# Changing a minibinder against a Hymenobacter receiver domain

The target is a response regulator receiver domain-containing protein from Hymenobacter, possibly just one domain of it: MLTQQILIVTHAPIIGEGLLQQLHRWGFQHIEVADSGPAALAAATRQPPDLVILTTTLPGPPDGLETARLLQRRGPTPLLLLQEPRHAPAQEPHLRPLTRYRCLPNPPSVEELRSGVLNSLLPTHPTRPAQA

The starting design is a 90-residue helical minibinder: MSFRARRKRRQGLRLVKKVAKRAKKKLKSEADKDMVQRLYENAVYSLRNARTEEEVEQAVNKHAGLVIVVNDALRPIVERTVREERRRNA

Structure prediction before any mutation:
């Protein structure tokens, strides 16, 4: 039984429902969907997530990328950012403040989502030496 | 850490190792085998840092569940392995 808390943040109902259904199919049972930045922040306060999956097109205020930054102010929660590829160059500078994230296309394939979720739930290699 | 928790940790380490071994034997994809190995290493780390029986159980359950996420075809062997080890340790 998978107990990780997953927060889905998207204003697109079809995307949110598809993600919810796929995560349930894999056995995740603790999933919330928030349709705005304020809703996402409130959800994270009630139940700190182990993973946030967020569409970068989320309208503001706060918009998707500002919501991501605000979520990470509370701790190093991994983010899985669903990004339209054409937006990636313009969004890149706004990603730089984030400490732990991965980008996937929006929508991701099942295999892209699977790999992204598994890699985000694994810690970074704790034995890797820090650069001097 | 109590004797009960240390015994549970030893049992958990054996269980996560057996799950990983049997899963890798069933898998064909080298990427899937690598992911199972990484999940196993994380489970070992979590078990070595666990202080309570509940933390041990959570680490074992997380490992088993995530191995199934790697490839759903692993569900029967993972569930059987967990059931067998829990009966052995009861």
């Amino acid at each position: 039984m998978l107990t990780q808390q997953i927060l889905i943040v998207t204003h697109a109902p079809i995307i949110g429902e598809g993600l919810l259904q796929q995560l349930h199919r894999w056995g995740f049972q603790h999933i919330e969907v928030a349709d705005s930045g304020p809703a996402a922040l409130a959800a994270a306060t009630r139940q700190p997530p182990d993973l946030v999956i967020l569409t970068t097109t989320l309208p503001g205020p706060p918009d998707g990328l500002e919501t991501a930054r605000l979520l990470q102010r509370r701790g190093p929660t991994p983010l899985l950012l669903l990004q339209e590829p054409r937006h990636a160059p313009a969004q890149e500078p706004h990603l730089r403040p984030l400490t732990r994230y991965r980008c996937l296309p929006n929508p991701p394939s099942v295999e892209e989502l699977r790999s992204g979720v598994l890699n985000s739930l694994l810690p970074t290699h704790p034995t890797r030496p820090a650069q001097a | 850490m109590s004797f009960r928790a240390r015994r549970k940790r030893r049992q958990g380490l054996r269980l996560v190792k057996k799950v990983a071994k049997r899963a890798k034997k069933k898998l064909k994809s080298e990427a899937d085998k690598d992911m199972v190995q990484r999940l196993y290493e994380n489970a070992v780390y979590s078990l070595r840092n666990a202080r309570t029986e509940e933390e041990v159980e959570q680490a074992v359950n997380k490992h088993a569940g995530l191995v199934i996420v790697v490839n759903d075809a692993l569900r029967p062997i993972v569930e059987r392995t967990v059931r067998e080890e829990r009966r052995r340790n009861a």

The site is a largely hydrophobic patch formed by the target's L2, W26, F28, L118 and L122, with polar Q4, R114 and N119 around it. The binder lays its second and third helices against this surface. All structures here are computed, and every effect on binding is an estimate that no experiment has checked.

Each mutant is built from, and compared with, the best design so far, which we call the template.

## N42I+L66A+N71L

Consider N42I+L66A+N71L: predicted affinity falls far below the template's. In the template, N42 on helix 2 rests against target L122 and P123, L66 on helix 3 meets target L2, F28 and L118, and loop residue N71 grazes target R114. The mutant cannot be placed reliably. Shrinking L66 plausibly hollows out the hydrophobic contact, but the three changes cannot be separated.

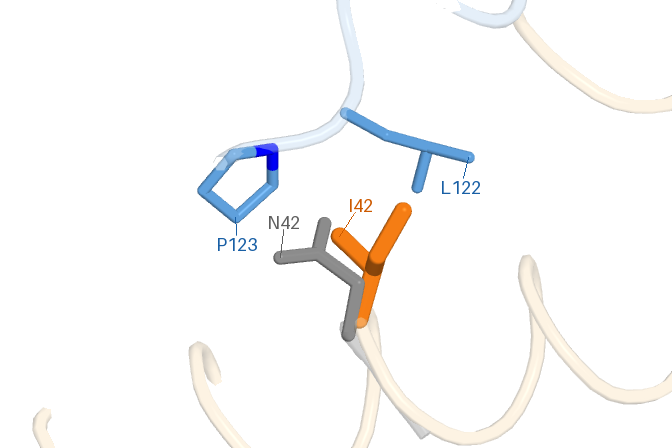
N42I near target L122 and P123, with the mutant laid onto the earlier design's pose; in close-ups the old side chain is gray, the new one orange and target residues blue. These views use one predicted model apiece and draw its polar contacts as dashes; a bond that most other predictions lack is treated as absent in the text.

## V19I+N42V+L66F

If V19I+N42V+L66F is tested, it should come out behind the template. Position 19, on helix 1, stays clear of the target, and V42 keeps asparagine's neighbors. F66 reaches further than leucine, adding target Q4 and L121, while the binder's K62 comes away from target Q4 and its V69 from target F28. The ring may be crowding its neighbors, though it is not tested alone.

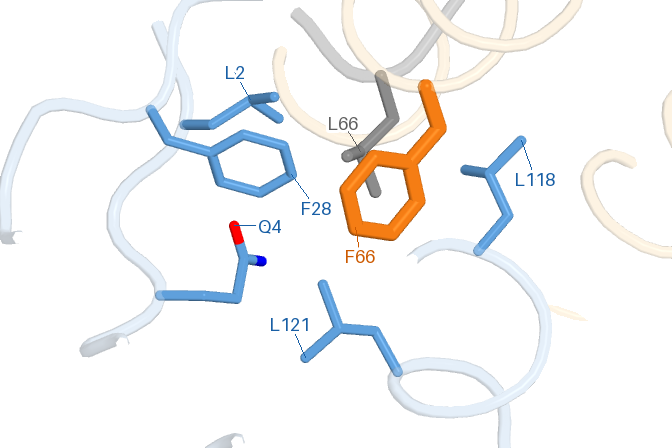
L66F among target L2, Q4, F28, L118 and L121.

## L39I+E41D+D72E

For L39I+E41D+D72E, predicted binding improves. On helix 2, I39 keeps leucine's contact with target L122, and D41 just brushes target H125. On helix 4, D72 has no lasting partner, whereas the longer E72 lies against target W26 and hydrogen-bonds to it, presumably through the indole NH.

Elsewhere on the binder, R38 gains a hydrogen bond to the target's L122 backbone, K62 gains a backbone hydrogen bond with target Q4 and a salt bridge with target D50, and N42 leaves target P123. This mutant alone cannot apportion the credit. All three changes go forward as the new template.

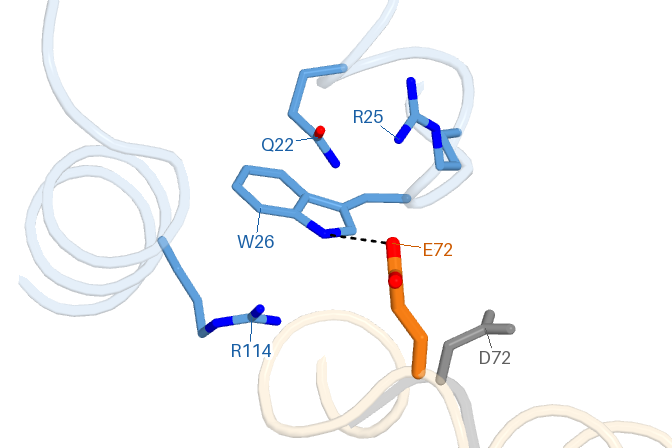
D72E beside target Q22, R25, W26 and R114.

## R38H

Following R38H, the modeled complex shows impaired binding. R38, on helix 2, hydrogen-bonds to target N119 and the L122 backbone. Histidine still touches L122 but makes neither bond, probably for lack of reach. Those bonds seem to outweigh any repulsion between the arginine and nearby target R102.

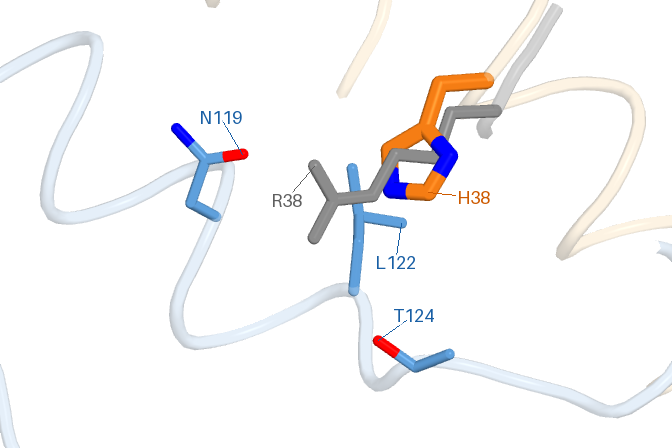
R38H with target N119, L122 and T124.

## N61S

With N61S, the binder is expected to bind about as tightly. N61, on helix 3, skims target M1, L2 and T3, while serine settles against T3 and hydrogen-bonds to it. A bond at this edge may be worth little more than one to water. The template keeps N61.

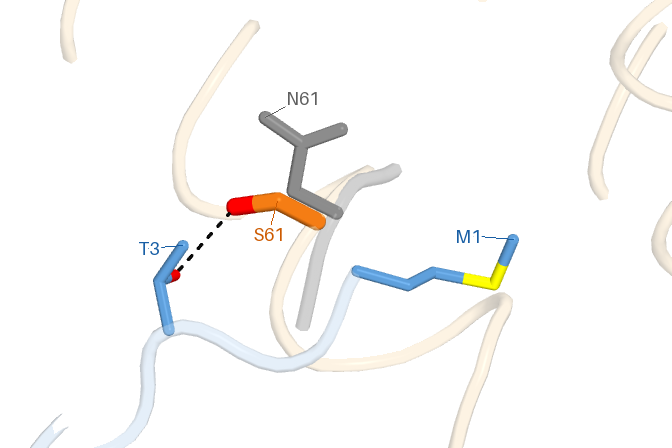
N61S near target M1 and T3.

## R38Q+V69A+N71S

As far as predicted binding goes, R38Q+V69A+N71S is severely detrimental. The changes remove the hydrogen-bonding arginine, shorten N71 beside target R114, and trim V69, which sits on helix 3 against target W26, F28 and L118. No dependable binding arrangement emerges. Weakening both helices at once is a likely cause, although the individual costs are unknown.

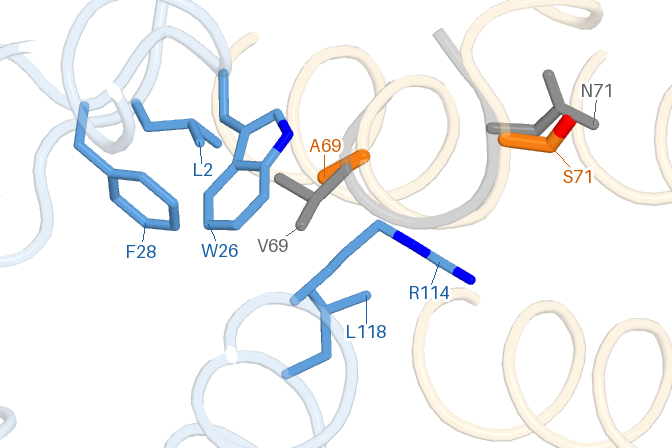
V69A and N71S with target L2, W26, F28, R114 and L118.

## Q58R+K62Q+E72L

Consider Q58R+K62Q+E72L, which lowers predicted affinity. On helix 3, R58 finds a hydrogen bond to target T3 where glutamine had no partner. Q62 also bonds to T3, but gives up lysine's salt bridge with target D50 and backbone bond with Q4. L72 touches target R25 and W26, yet its side chain cannot hydrogen-bond. New polar contacts, including one between binder D32 and target R114, apparently fail to cover the combined losses.

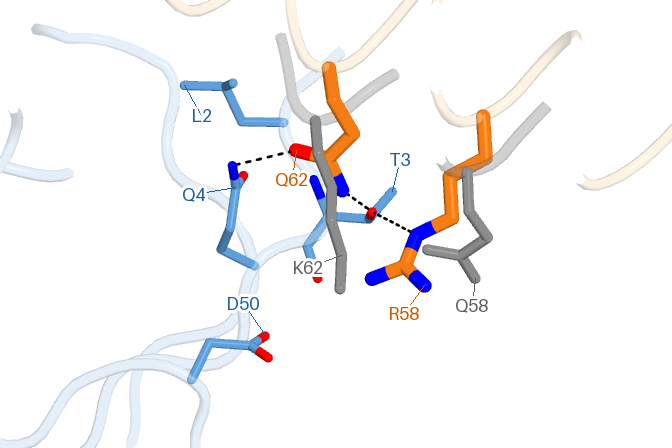
K62Q and Q58R near target L2, T3, Q4 and D50.

## E72Y

If E72Y is tested, it should finish far behind the template. Tyrosine might seem a natural partner for target W26, but it loses both the hydrogen bond and the packing there, and only grazes target R25. With just this residue changed, the result suggests that glutamate's grip on W26 matters a great deal.

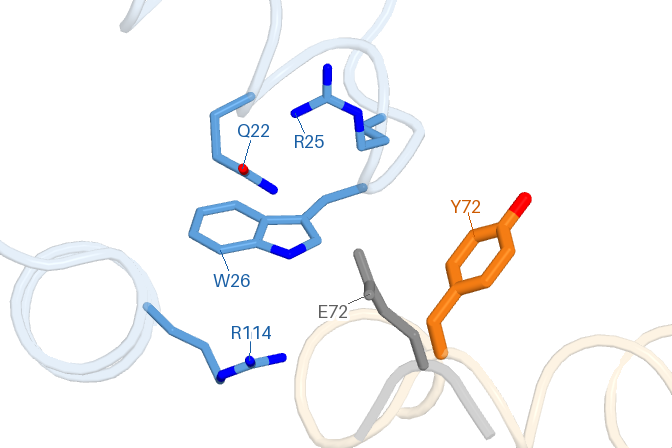
E72Y beside target Q22, R25, W26 and R114.

## R48S

For R48S, predicted binding is essentially unchanged. Neither side chain at this helix 2 position engages the target consistently, so there is probably little to lose. R48 stays.

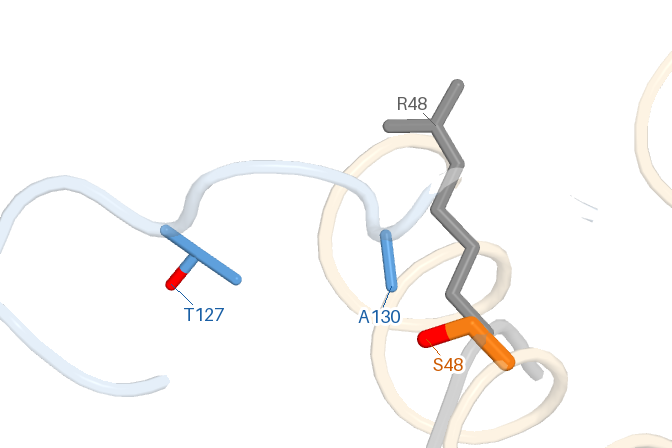
R48S with target T127 and A130.

## I39L

Following I39L, the complex is predicted to bind less well. This reversion isolates one of the earlier changes and supports a contribution from isoleucine. Both isomers touch target L122, but with leucine the binder's R38 loses its bond to the L122 backbone, and its K62 the bond with target Q4. The starting design, with L39, lacks these too, so isoleucine's branching may help seat helix 2.

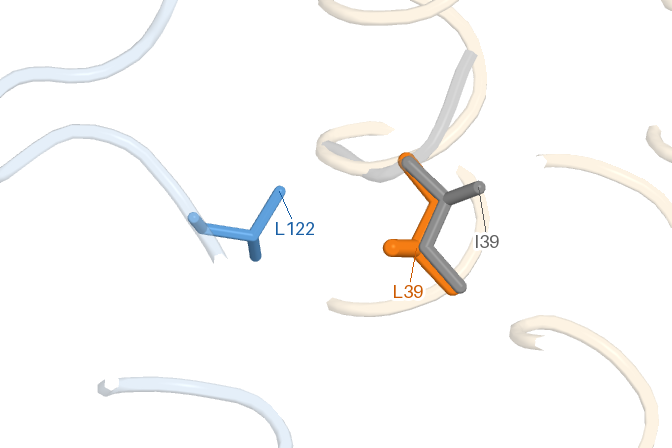
I39L against target L122.

## E72R

With E72R, the binder is expected to bind much less tightly. Like tyrosine, arginine abandons target W26 and makes only glancing contact with R25. It also brings positive charge toward target R25 and R114. Charge cannot explain the tyrosine result, however, so the likelier common cause is losing W26.

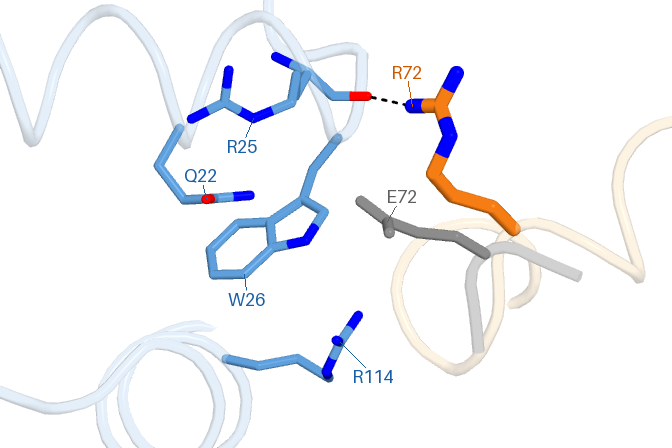
E72R beside target Q22, R25, W26 and R114.

## F3M

As far as modeled binding goes, F3M is neutral. This helix 1 position has no sustained contact with the target as either residue, and the template retains F3.

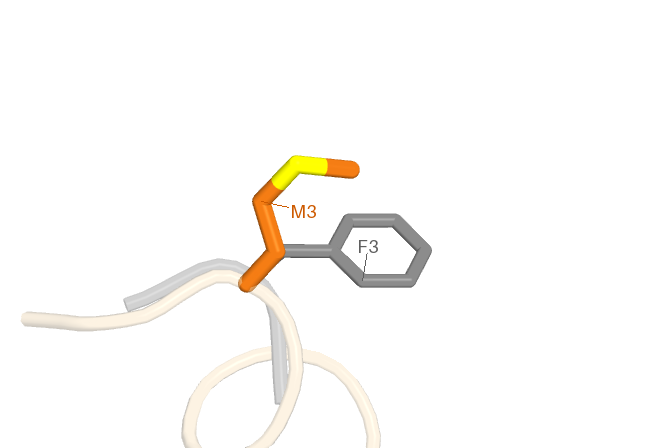
F3M, with no target residue close enough to be drawn.

## V70E

Consider V70E, which leaves predicted affinity about where it was. On helix 3, glutamate preserves valine's contact with target L118, probably through its aliphatic stem. The binder's E72 gains a salt bridge with target R114, and its Y45 meets target P126.

Meanwhile, binder K62 trades its bonds with target Q4 and D50 for one to the L121 backbone, and binder L66 leaves target F28. The same shift accompanies R38H and E72Y, so it probably does not explain their losses. V70 is kept.

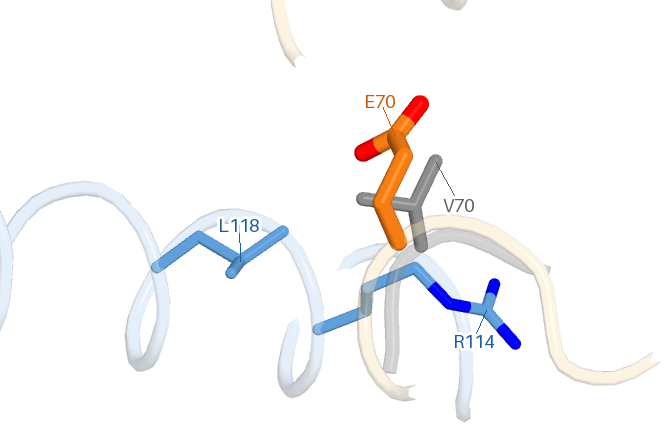
V70E near target R114 and L118.

## V69I

If V69I is tested, it should trail the template. Isoleucine keeps valine's contacts with target W26, F28 and L118 and the backbone hydrogen bond to R114, and additionally reaches L2. Binder K62 loses its bonds with target Q4 and D50, and binder L66 leaves target F28, but V70E tolerates that. The contacts offer no clear explanation; perhaps valine already fills the space.

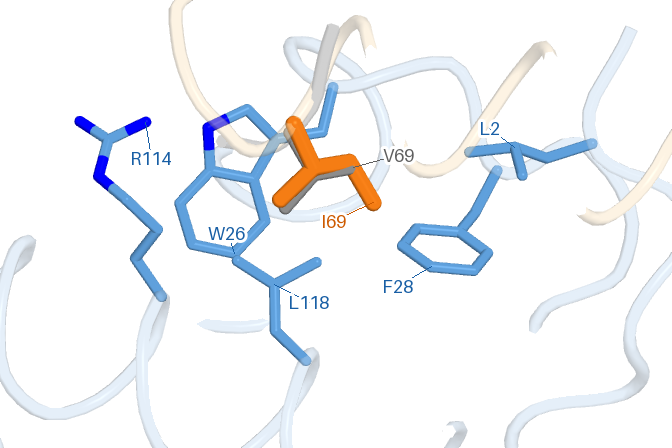
V69I among target L2, W26, F28, R114 and L118.

## G65A

For G65A, predicted binding deteriorates. G65, on helix 3, lies just within reach of target M1 and L2, and alanine puts a methyl against L2. The same K62 and L66 contacts lapse on the binder. Alanine usually stabilizes a helix, so the cost may come from obstructing a close approach.

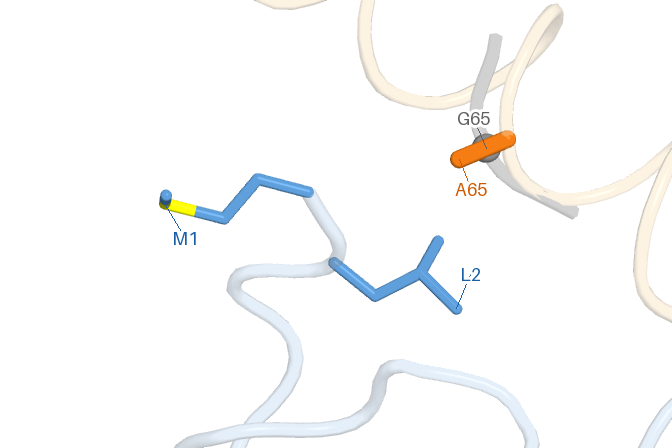
G65A next to target M1 and L2.

## H63A

Following H63A, the modeled complex shows improved binding. H63, on helix 3, only brushes target L122, and alanine makes no regular target contact. Binder K62 again switches from its bonds with target Q4 and D50 to the L121 backbone, and binder L66 leaves target F28, which does not account for the gain. Removing a bulky polar ring may let the helices settle around L122, or alanine may simply steady the helix. H63A is carried forward.

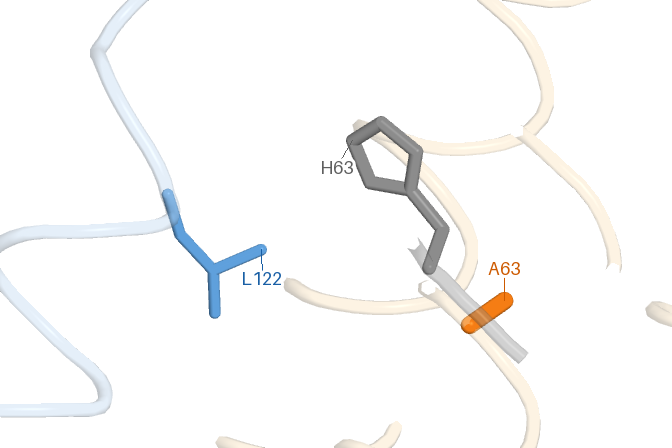
H63A near target L122.

## The resulting design

The best design carries L39I+E41D+H63A+D72E. It is predicted to bind far better than the start, with a confidently modeled interface: MSFRARRKRRQGLRLVKKVAKRAKKKLKSEADKDMVQRIYDNAVYSLRNARTEEEVEQAVNKAAGLVIVVNEALRPIVERTVREERRRNA

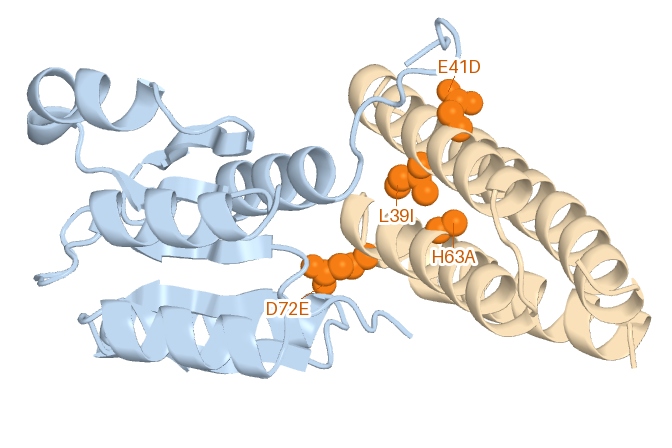
The whole final complex, with the target pale blue, the binder pale orange and side chains that differ from the start as orange spheres.

## What this target wants

The predictions favor compact aliphatic side chains over the hydrophobic patch. The binder's V69 covers target W26, F28 and L118, and its L66 spans target L2, L118, L121 and L122. Binder M35 and V70 also meet L118, with position 70 tolerating glutamate. Against target L122, binder position 39 prefers isoleucine to leucine.

Around that core, they favor polar side chains with enough reach: glutamate at binder position 72 for target W26, and arginine at 38 for target N119 and the L122 backbone. In the final model, binder K62 and R75 bond to the target backbone at L121 and R25 respectively, while binder N42 and Y45 engage target H125, though none of these is tested alone.

Helix 3 fares best with alanine at 63, glycine at 65 and valine at 69, and the larger residues tried there bring predicted losses. The models also argue against tyrosine or arginine at 72 and histidine at 38. Shrinking L66 or V69, or making 66 aromatic, looks risky, though that evidence comes only from combined changes. The substitutions at binder positions 3, 48 and 61 make little predicted difference.